Scientist: Let's set out the sequences before discussing any swap. The target is an ATPase with chaperone activity from Betaproteobacteria, possibly only one domain of it: MSHDEDLHRDSQVMVPPSFVALYLRPGSSKPTDTRAHIAQRHELCEDMAQMLSEQAATQRAVLSVTEHDVLLRVGRGLLASINVFSPAEARWVLRRLAELLDWPPLPDEALAEEGGAPPA
The binder is a nanobody, numbered sequentially along the chain, and its starting sequence is: QVQLVETGGGLVQTGGSLRLSCKASGRLSGVLALGWFRQAPGKERDFVAKILRRSGYKTYADSVKGRFTISRDNASNMVYLLMNNLKPEDTAVYYCAAESFSLFDFFDLESEYYWGQGTQVTVSS

A model of the two together, with the target as the first chain:
């Protein structure tokens, strides 16, 4: 129980290089969007990964499935949420989720090849 | 299961200040953000401000930047909107909102939005 005056006010947000990379053109170090917007997207994606990590371990145990199966299914759901996340953001969230759970990450091609989905 | 209760609305003169409060309760583990929207009569519901629950990152509509401040108290699950330098065009019903996501039994990700009943803010000239 926390009841103190610890208000998480406007602390400076450090966007990890892996997230900044989603907003770089190939061969460029100049982002394709504003720093403020990229920070906003990063915070949303990080909060989503944290929330999912709280739920995924429990459901894995209940359903007796592998870590790979969980990540594949969650990845499909994130990619299907096109109104919330871009495909690059969805893949970042999934990788971050695996990190939080200390699970082996899915390779990028697993979502494109699992179930026979075409590249575009 | 997310309940939101707003307080603090009322009548205030142009240039005045008002502080809205919102108490959040229920299953908050899936809540990503808490925030405020407003709706003037005959108009669409407009975004005002939001704060991410875990990081505390804040976002404001351009029309309120510099005048409004969103804040939170995680110990009491409160979110606040301090409104300074109020103008007649700020007159609206203000709604507390929660952006929530949940992972169903088959790992289906769904979003849900929860709303309070709203609190009237009237800015008189």
């Amino acid at each position: 129980m926390s009841h103190d005056e610890d208000l998480h006010r406007d602390s400076q947000v450090m966007v990890p290089p892996s997230f900044v990379a989603l907003y770089l053109r190939p061969g460029s170090s100049k982002p394709t969007d504003t720093r403020a917007h990229i920070a906003q997207r990063h915070e949303l994606c990080e909060d989503m990964a944290q929330m999912l990590s709280e739920q995924a371990a429990t459901q894995r145990a209940v359903l007796s499935v592998t870590e790979h199966d969980v990540l594949l299914r969650v990845g499909r759901g994130l990619l299907a949420s096109i109104n919330v996340f871009s495909p690059a953001e969805a893949r970042w969230v999934l990788r971050r989720l695996a990190e939080l759970l200390d699970w082996p990450p899915l390779p990028d091609e697993a979502l494109a090849e699992e179930g026979g989905a075409p590249p575009a | 299961q997310v309940q939101l209760v707003e307080t603090g609305g009322g009548l205030v003169q142009t240039g005045g200040s008002l502080r809205l409060s919102c108490k959040a309760s229920g299953r908050l583990s899936g809540v990503l953000a808490l925030g405020w929207f407003r709706q003037a009569p005959g108009k669409e519901r407009d975004f005002v401000a939001k704060i991410l629950r875990r990081s505390g990152y804040k976002t404001y509509a351009d029309s309120v930047k510099g005048r409004f401040t969103i804040s939170r108290d995680n110990a009491s699950n409160m979110v606040y909107l301090l409104m300074n330098n109020l103008k007649p065009e700020d007159t609206a019903v203000y709604y507390c909102a929660a952006e929530s996501f949940s992972l169903f039994d088959f790992f289906d990700l769904e979003s849900e939005y929860y709303w309070g009943q709203g609190t009237q803010v009237t800015v008189s000239s």
Where on the target does it sit?

Colleague: On a mostly helical surface running from Gln40 to Gln59, then Leu63 and Val70 to Leu78, with loop residues Val65, Ser81, Val84 and Phe85 at the edges. It mixes greasy side chains (Leu44, Met48, Met51, Val74) with acids (Glu43, Asp47) and arginines (Arg73, Arg76). Everything here is computed: the structures are modelled, and the binding calls come from a model's own rating of each interface, not from a measurement. The starting design has no pose the model trusts, so its contacts can't be described.

Scientist: The first candidate is p.Phe107Gly, in CDR3. Is it something I'd regret ordering, binding-wise?

Colleague: No, it is predicted to improve binding by a large margin, and it becomes the best design so far. There is no reliable "before" for Phe107, but Gly107 only grazes the target's Arg73. Perhaps losing a bulky aromatic ring lets the loop settle closer; that is an inference.

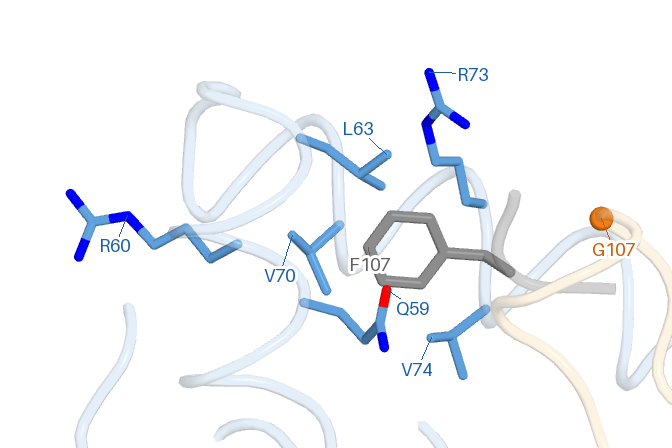
Close-up of p.Phe107Gly near target residues Arg73, Val74 and Leu63, with the old side chain gray, the new one orange and the target's residues blue. These views use one predicted model apiece and draw its polar contacts as dashes; the discussion ignores those that don't recur across predictions.

Scientist: On that background, take p.Leu52Asn in CDR2. I'd be thankful to know whether it loses or gains affinity relative to the best design so far.

Colleague: It is predicted to lose a great deal of affinity, so Leu52 stays. Leu52 lies against the target's Glu43, Leu44 and Asp47. With Asn52 the model no longer settles on a trustworthy pose. Asparagine is polar and probably a poor replacement for leucine's greasy contact with Leu44.

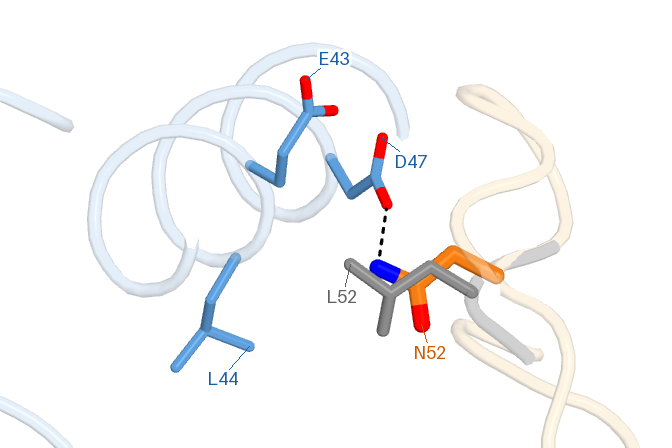
Close-up of p.Leu52Asn with target residues Glu43, Leu44 and Asp47.

Scientist: And p.Leu109Asn, late in CDR3? Is this variant predicted to bind the target more strongly?

Colleague: No, it appears to bind more weakly, and it is set aside. Leu109 nestles against the target's Met48, Gly77 and Leu78. Asn109 makes only slight contact with Gly77, Ala80 and Ser81, and the whole pose moves. A polar side chain likely gains little beside Met48 and Leu78.

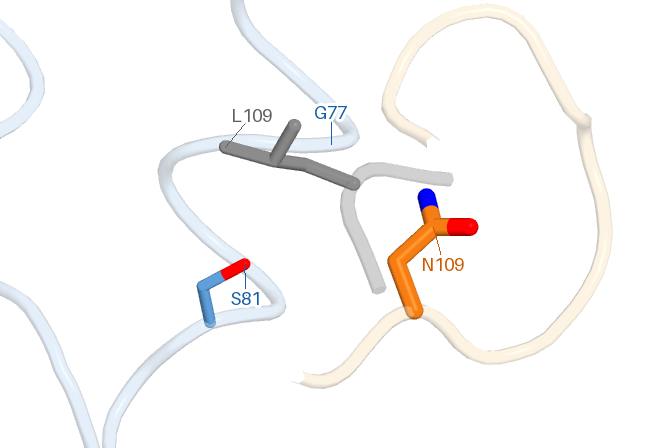
Close-up of p.Leu109Asn with target residues Gly77 and Ser81, the old binder laid onto the new pose.

Scientist: Back to CDR2, with p.Arg54Leu. Would I regret ordering that one, as far as binding goes?

Colleague: No, the predicted binding is far better, and this is the new best design so far. Arg54 has a salt bridge with the target's Glu54, a backbone hydrogen bond to Asp47, and packing against Gln50 and Met51. Leu54 keeps only the packing. As the pose shifts, the binder's Phe101 reaches Phe85, Phe106 reaches Leu63, and Asp105 gains a backbone hydrogen bond to Arg73, while Ser55 loses one to Glu43. Greasy leucine suits Met51, but the CDR3 gains may matter as much.

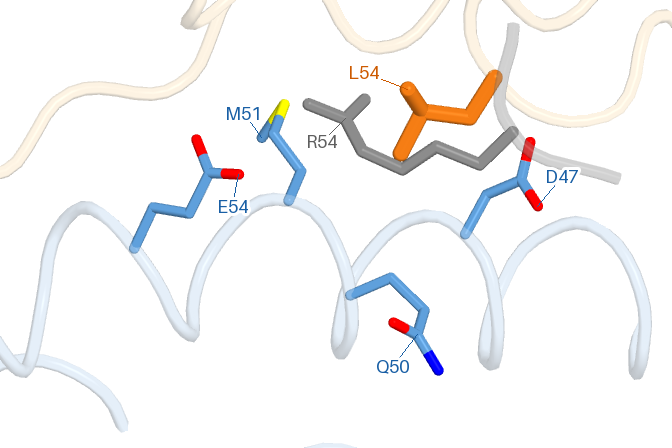
Close-up of p.Arg54Leu with target residues Asp47, Gln50, Met51 and Glu54.

Scientist: Now p.Leu103Ile in CDR3, a swap between two greasy residues. Does it lose or gain affinity against the best design so far?

Colleague: It is expected to lose a lot, so Leu103 stays. Leu103 packs against the target's Gln59 and Val74, with a backbone hydrogen bond to Gln55. Ile103 keeps all of that and adds packing on Gln55 and Ala56, so its own contacts don't explain the drop. The losses are elsewhere: Phe101 leaves Phe85, Phe106 leaves Val65, and Asp105 loses its backbone hydrogen bond to Arg73. Isoleucine's different shape may disturb the loop.

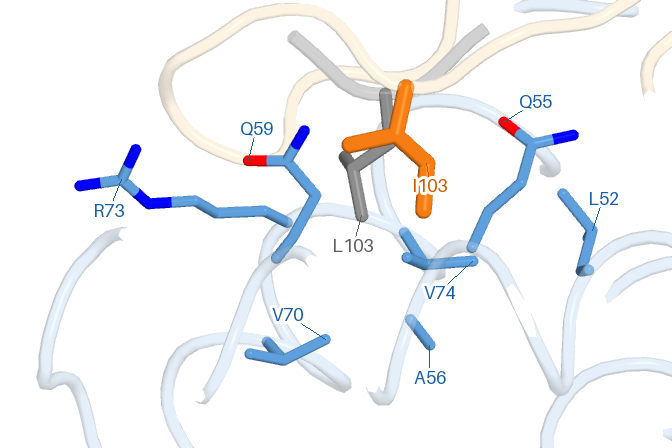
Close-up of p.Leu103Ile with target residues Gln55, Ala56, Gln59 and Val74 among those drawn.

Scientist: The next candidate pairs two CDR2 swaps, p.Leu54Arg and p.Thr59Pro. Is it predicted to bind more strongly?

Colleague: No, it appears weaker, and neither swap is kept. Arg54 still packs on the target's Gln50 and Met51 and regains the salt bridge with Glu54. Thr59 lightly touches Gln40, whereas Pro59 has no lasting contact. The regained charge pair evidently doesn't rescue the candidate, but the two swaps can't be judged separately.

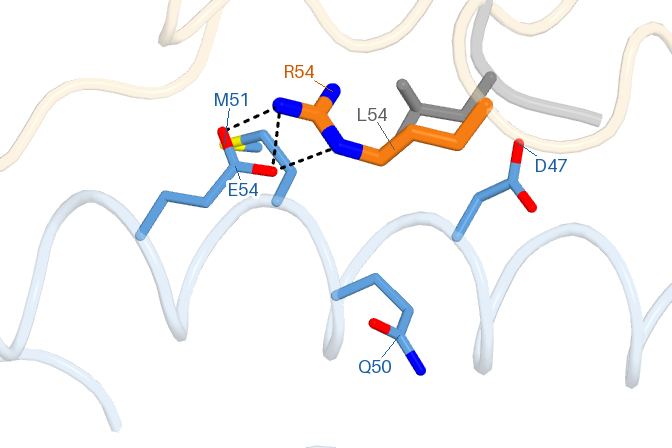
Close-up of p.Leu54Arg with target residues Asp47, Gln50, Met51 and Glu54.

Scientist: What about p.Phe101His in CDR3? Is that an order I'd regret, binding-wise?

Colleague: Probably; binding is predicted to get worse, and Phe101 is retained. Phe101 sits among the target's Met48, Val84 and Phe85, with a backbone hydrogen bond to Gln55. His101 keeps that bond, Met48 and Val84, and adds Met51, but leaves Phe85. Further along, Asp108 loses its salt bridge with Arg76, and Asp105 its backbone hydrogen bond to Arg73. Histidine is also aromatic but more polar, which probably suits this greasy pocket less.

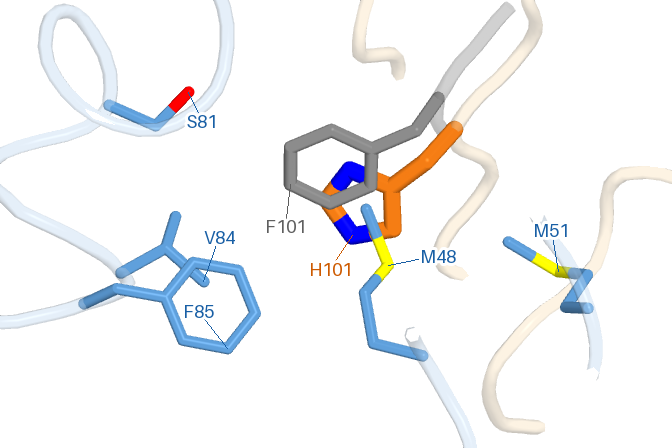
Close-up of p.Phe101His with target residues Met48, Met51, Ser81, Val84 and Phe85.

Scientist: Position 109 again, now p.Leu109Gln. Does this variant gain or lose affinity relative to the best design so far?

Colleague: It is predicted to lose a great deal, so the swap is dropped. In the current pose Leu109 packs against the target's Leu52, Val74, Gly77 and Leu78, and its backbone hydrogen-bonds with that of Arg73. Gln109 holds no steady contact. The pose shifts, and backbone hydrogen bonds from Phe101, Leu103 and Asp105 disappear. Glutamine is long enough to reach, so polarity looks like the likelier problem.

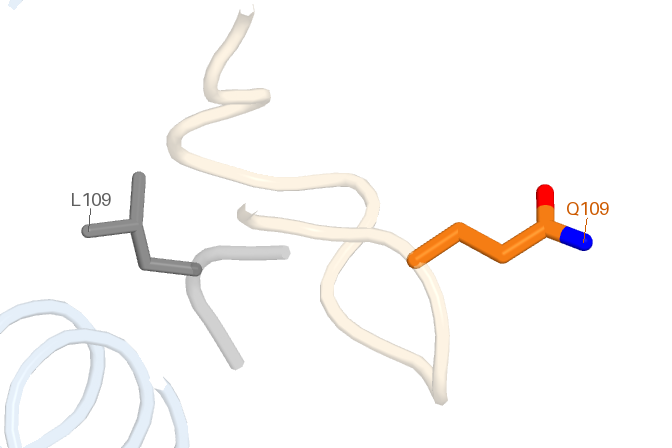
Close-up of p.Leu109Gln, the old binder laid onto the new pose, with no target residue close enough to be drawn.

Scientist: In CDR1, consider p.Leu32Pro. Is it predicted to bind the target more strongly?

Colleague: No, it appears far weaker, and Leu32 remains. Leu32 packs on the target's Leu44, Asp47 and Met48; with Pro32 no dependable pose emerges. Proline is smaller than leucine and may not fill the same space.

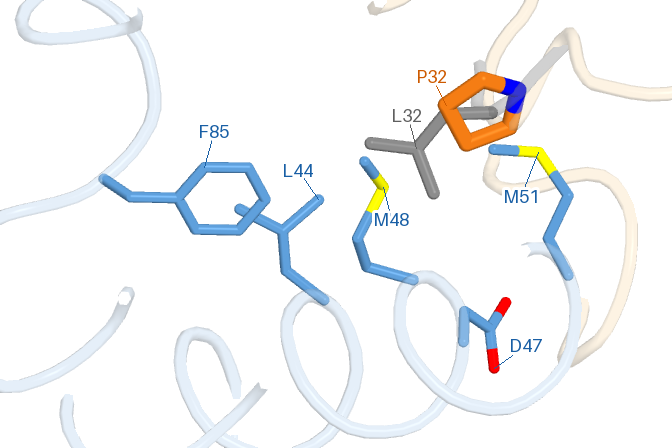
Close-up of p.Leu32Pro, laid onto the earlier design's pose, with target residues Leu44, Asp47, Met48, Met51 and Phe85.

Scientist: And p.Lys50Phe, at the start of CDR2? Would I regret it, binding-wise?

Colleague: Not really; predicted binding is about unchanged, and the swap isn't carried forward. Lys50 only grazes the target's Leu44, and Phe50 has no steady contact. With so little at stake there, a small effect is reasonable.

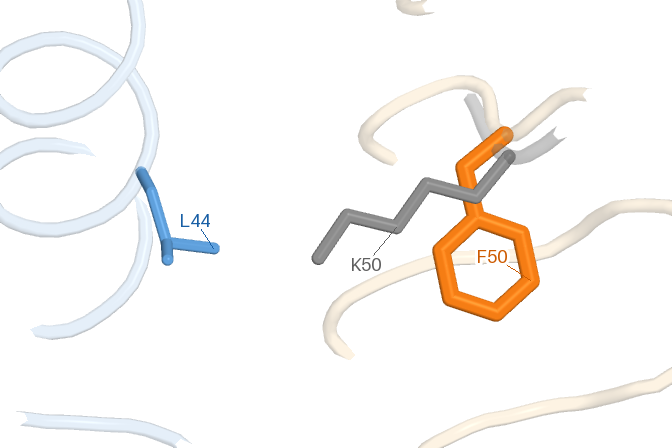
Close-up of p.Lys50Phe with target residue Leu44.

Scientist: Another pair: p.Leu54Arg with p.Leu103Ile. Does the double variant lose or gain affinity?

Colleague: A large loss is predicted, so both are rejected. Arg54 recovers its salt bridge with the target's Glu54 and its backbone hydrogen bond to Asp47. Ile103 keeps Leu103's contacts and adds Leu52, Gln55 and Ala56, yet Asp108 loses Arg76 and Asp105 its backbone hydrogen bond to Arg73. On this same background p.Leu103Ile alone is already far worse, so it may account for much of the drop; the share due to Arg54 is unknown.

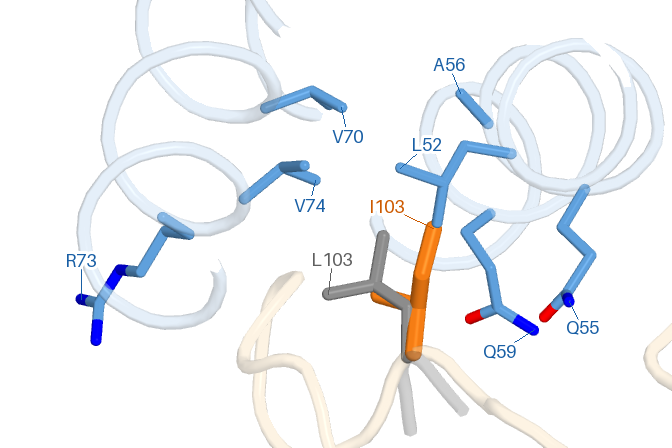
Close-up of p.Leu103Ile with target residues Leu52, Gln55, Ala56, Gln59 and Val74 among those drawn.

Scientist: Take p.Leu32Val, a milder change in CDR1. Is it predicted to bind more strongly?

Colleague: No, it appears much weaker, and Leu32 stays. Leucine's contacts with the target's Leu44, Asp47 and Met48 give way to no reliable pose. Valine is greasy too, but shorter, so reach seems to matter here as well as greasiness.

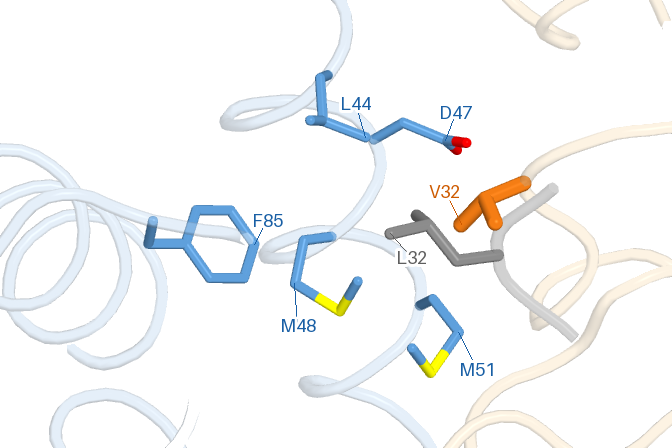
Close-up of p.Leu32Val with target residues Leu44, Asp47, Met48, Met51 and Phe85.

Scientist: Next door is p.Val31Trp. Is that something I'd regret ordering?

Colleague: Probably; binding is predicted to be far worse, so Val31 is kept. Val31 just brushes the target's Met51, and the Trp31 variant yields no convincing pose. Tryptophan is much larger, and there may be no room for it.

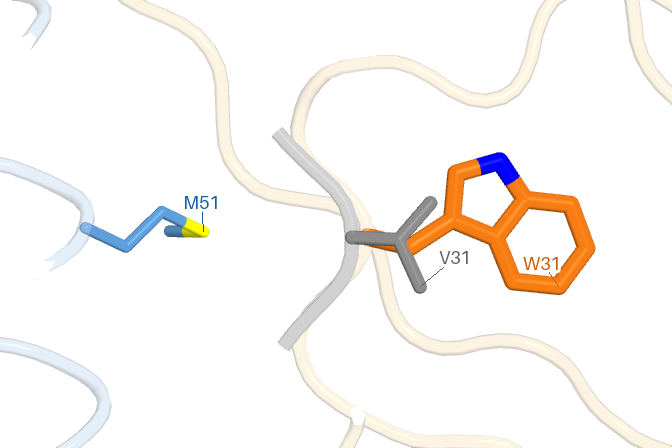
Close-up of p.Val31Trp with target residue Met51.

Scientist: In CDR2, does p.Tyr57Ser lose or gain affinity relative to the best design so far?

Colleague: Neither, by prediction; it is about level and isn't adopted. Tyr57 packs on the target's Gln40 and Glu43. Ser57 gives up Gln40 but hydrogen-bonds to Glu43, a polar contact that may offset the lost bulk. Nearby, Leu52 no longer packs on Glu43, and a backbone hydrogen bond to Arg73 passes from Asp105 to Phe104.

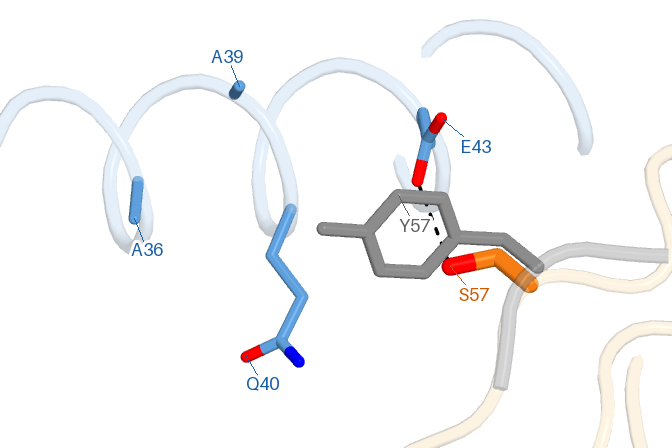
Close-up of p.Tyr57Ser with target residues Ala36, Ala39, Gln40 and Glu43.

Scientist: Then p.Leu109Ser. Is this one predicted to be a stronger binder?

Colleague: No, it appears far weaker, and Leu109 stays. Its packing on the target's Leu52, Val74, Gly77 and Leu78 vanishes, as does the backbone pairing with Arg73; Ser109 has no steady contact. The pose shifts, and Phe106 loses Leu63. Serine is small and polar, a likely mismatch for a greasy pocket.

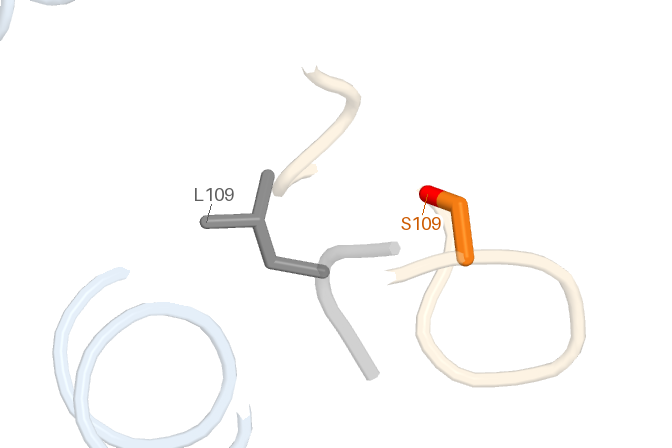
Close-up of p.Leu109Ser, the old binder laid onto the new pose, with no target residue close enough to be drawn.

Scientist: The next candidate joins p.Gly30Ser in CDR1 to p.Tyr57Ser. Any regrets if I order it?

Colleague: No, predicted binding improves, and the pair becomes the best design so far. Ser57 again hydrogen-bonds to the target's Glu43. Position 30 brushes Met51 and Gln55 both before and after. Since p.Tyr57Ser alone is about neutral, p.Gly30Ser seems to contribute, alone or in combination, but the contacts don't show how.

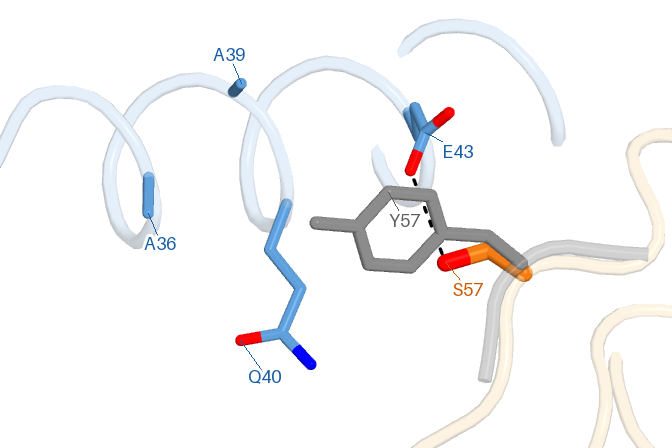
Close-up of p.Tyr57Ser with target residues Ala36, Ala39, Gln40 and Glu43.

Scientist: On this new background, how does p.Leu103Ile fare: affinity gained or lost?

Colleague: Lost, and heavily, by prediction; Leu103 stays. Leu103 packs on the target's Gln59, Arg73 and Val74, with backbone hydrogen bonds to Gln55 and Gln59. Ile103 touches Leu52, Gln55 and Val74 but keeps only the Gln55 bond. Phe104 and Gly107 also lose backbone hydrogen bonds to Arg73. Again, the side chain's shape is the likeliest culprit.

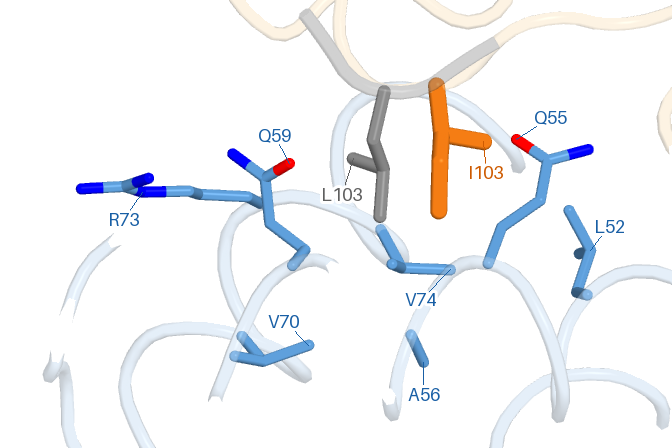
Close-up of p.Leu103Ile with target residues Leu52, Gln55, Gln59, Arg73 and Val74 among those drawn.

Scientist: So which design finishes on top?

Colleague: The one carrying p.Phe107Gly, p.Arg54Leu, p.Gly30Ser and p.Tyr57Ser, predicted to be far better than the start, with a confidently modelled interface: QVQLVETGGGLVQTGGSLRLSCKASGRLSSVLALGWFRQAPGKERDFVAKILRLSGSKTYADSVKGRFTISRDNASNMVYLLMNNLKPEDTAVYYCAAESFSLFDFGDLESEYYWGQGTQVTVSS

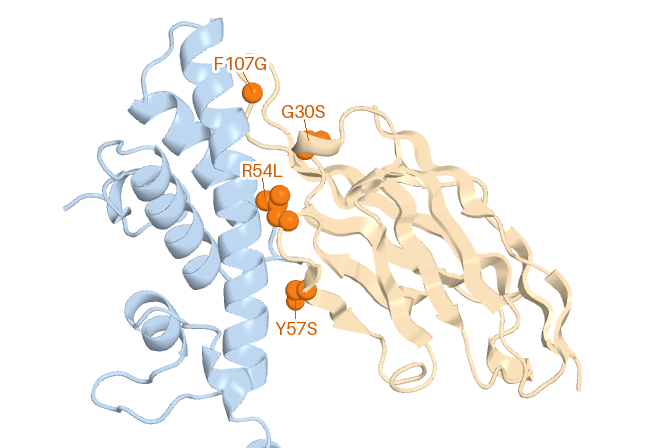
The whole final complex, target pale blue and binder pale orange, with the side chains that differ from the start as orange spheres.

Scientist: What, then, does this target want from a binder?

Colleague: The predictions favor greasy side chains at the core. Leucine does best at 32, 52, 103 and 109: shorter Val or Pro fails at 32, Asn at 52, Ile at 103, and polar Asn, Gln or Ser at 109. Phe101 belongs among the target's Met48, Val84 and Phe85, where His is weaker. Leu54 beats Arg54 in the one direct comparison, despite the lost salt bridge with Glu54.

Polar groups help at the rim: Ser55 hydrogen-bonds to Asp47, Ser57 to Glu43 and Thr59 to Gln40, while Asp108 pairs with Arg76. Of these, only 57 is tested alone, and there Ser merely equals Tyr. Gly107 is strongly favored over Phe, and its backbone hydrogen-bonds to Arg73. Ser30 helps only as part of a pair, so its own value is unsettled.

Avoid polar swaps in the greasy core, Trp at 31, and the assumption that similar residues are interchangeable. Position 50 seems tolerant, at least of Phe.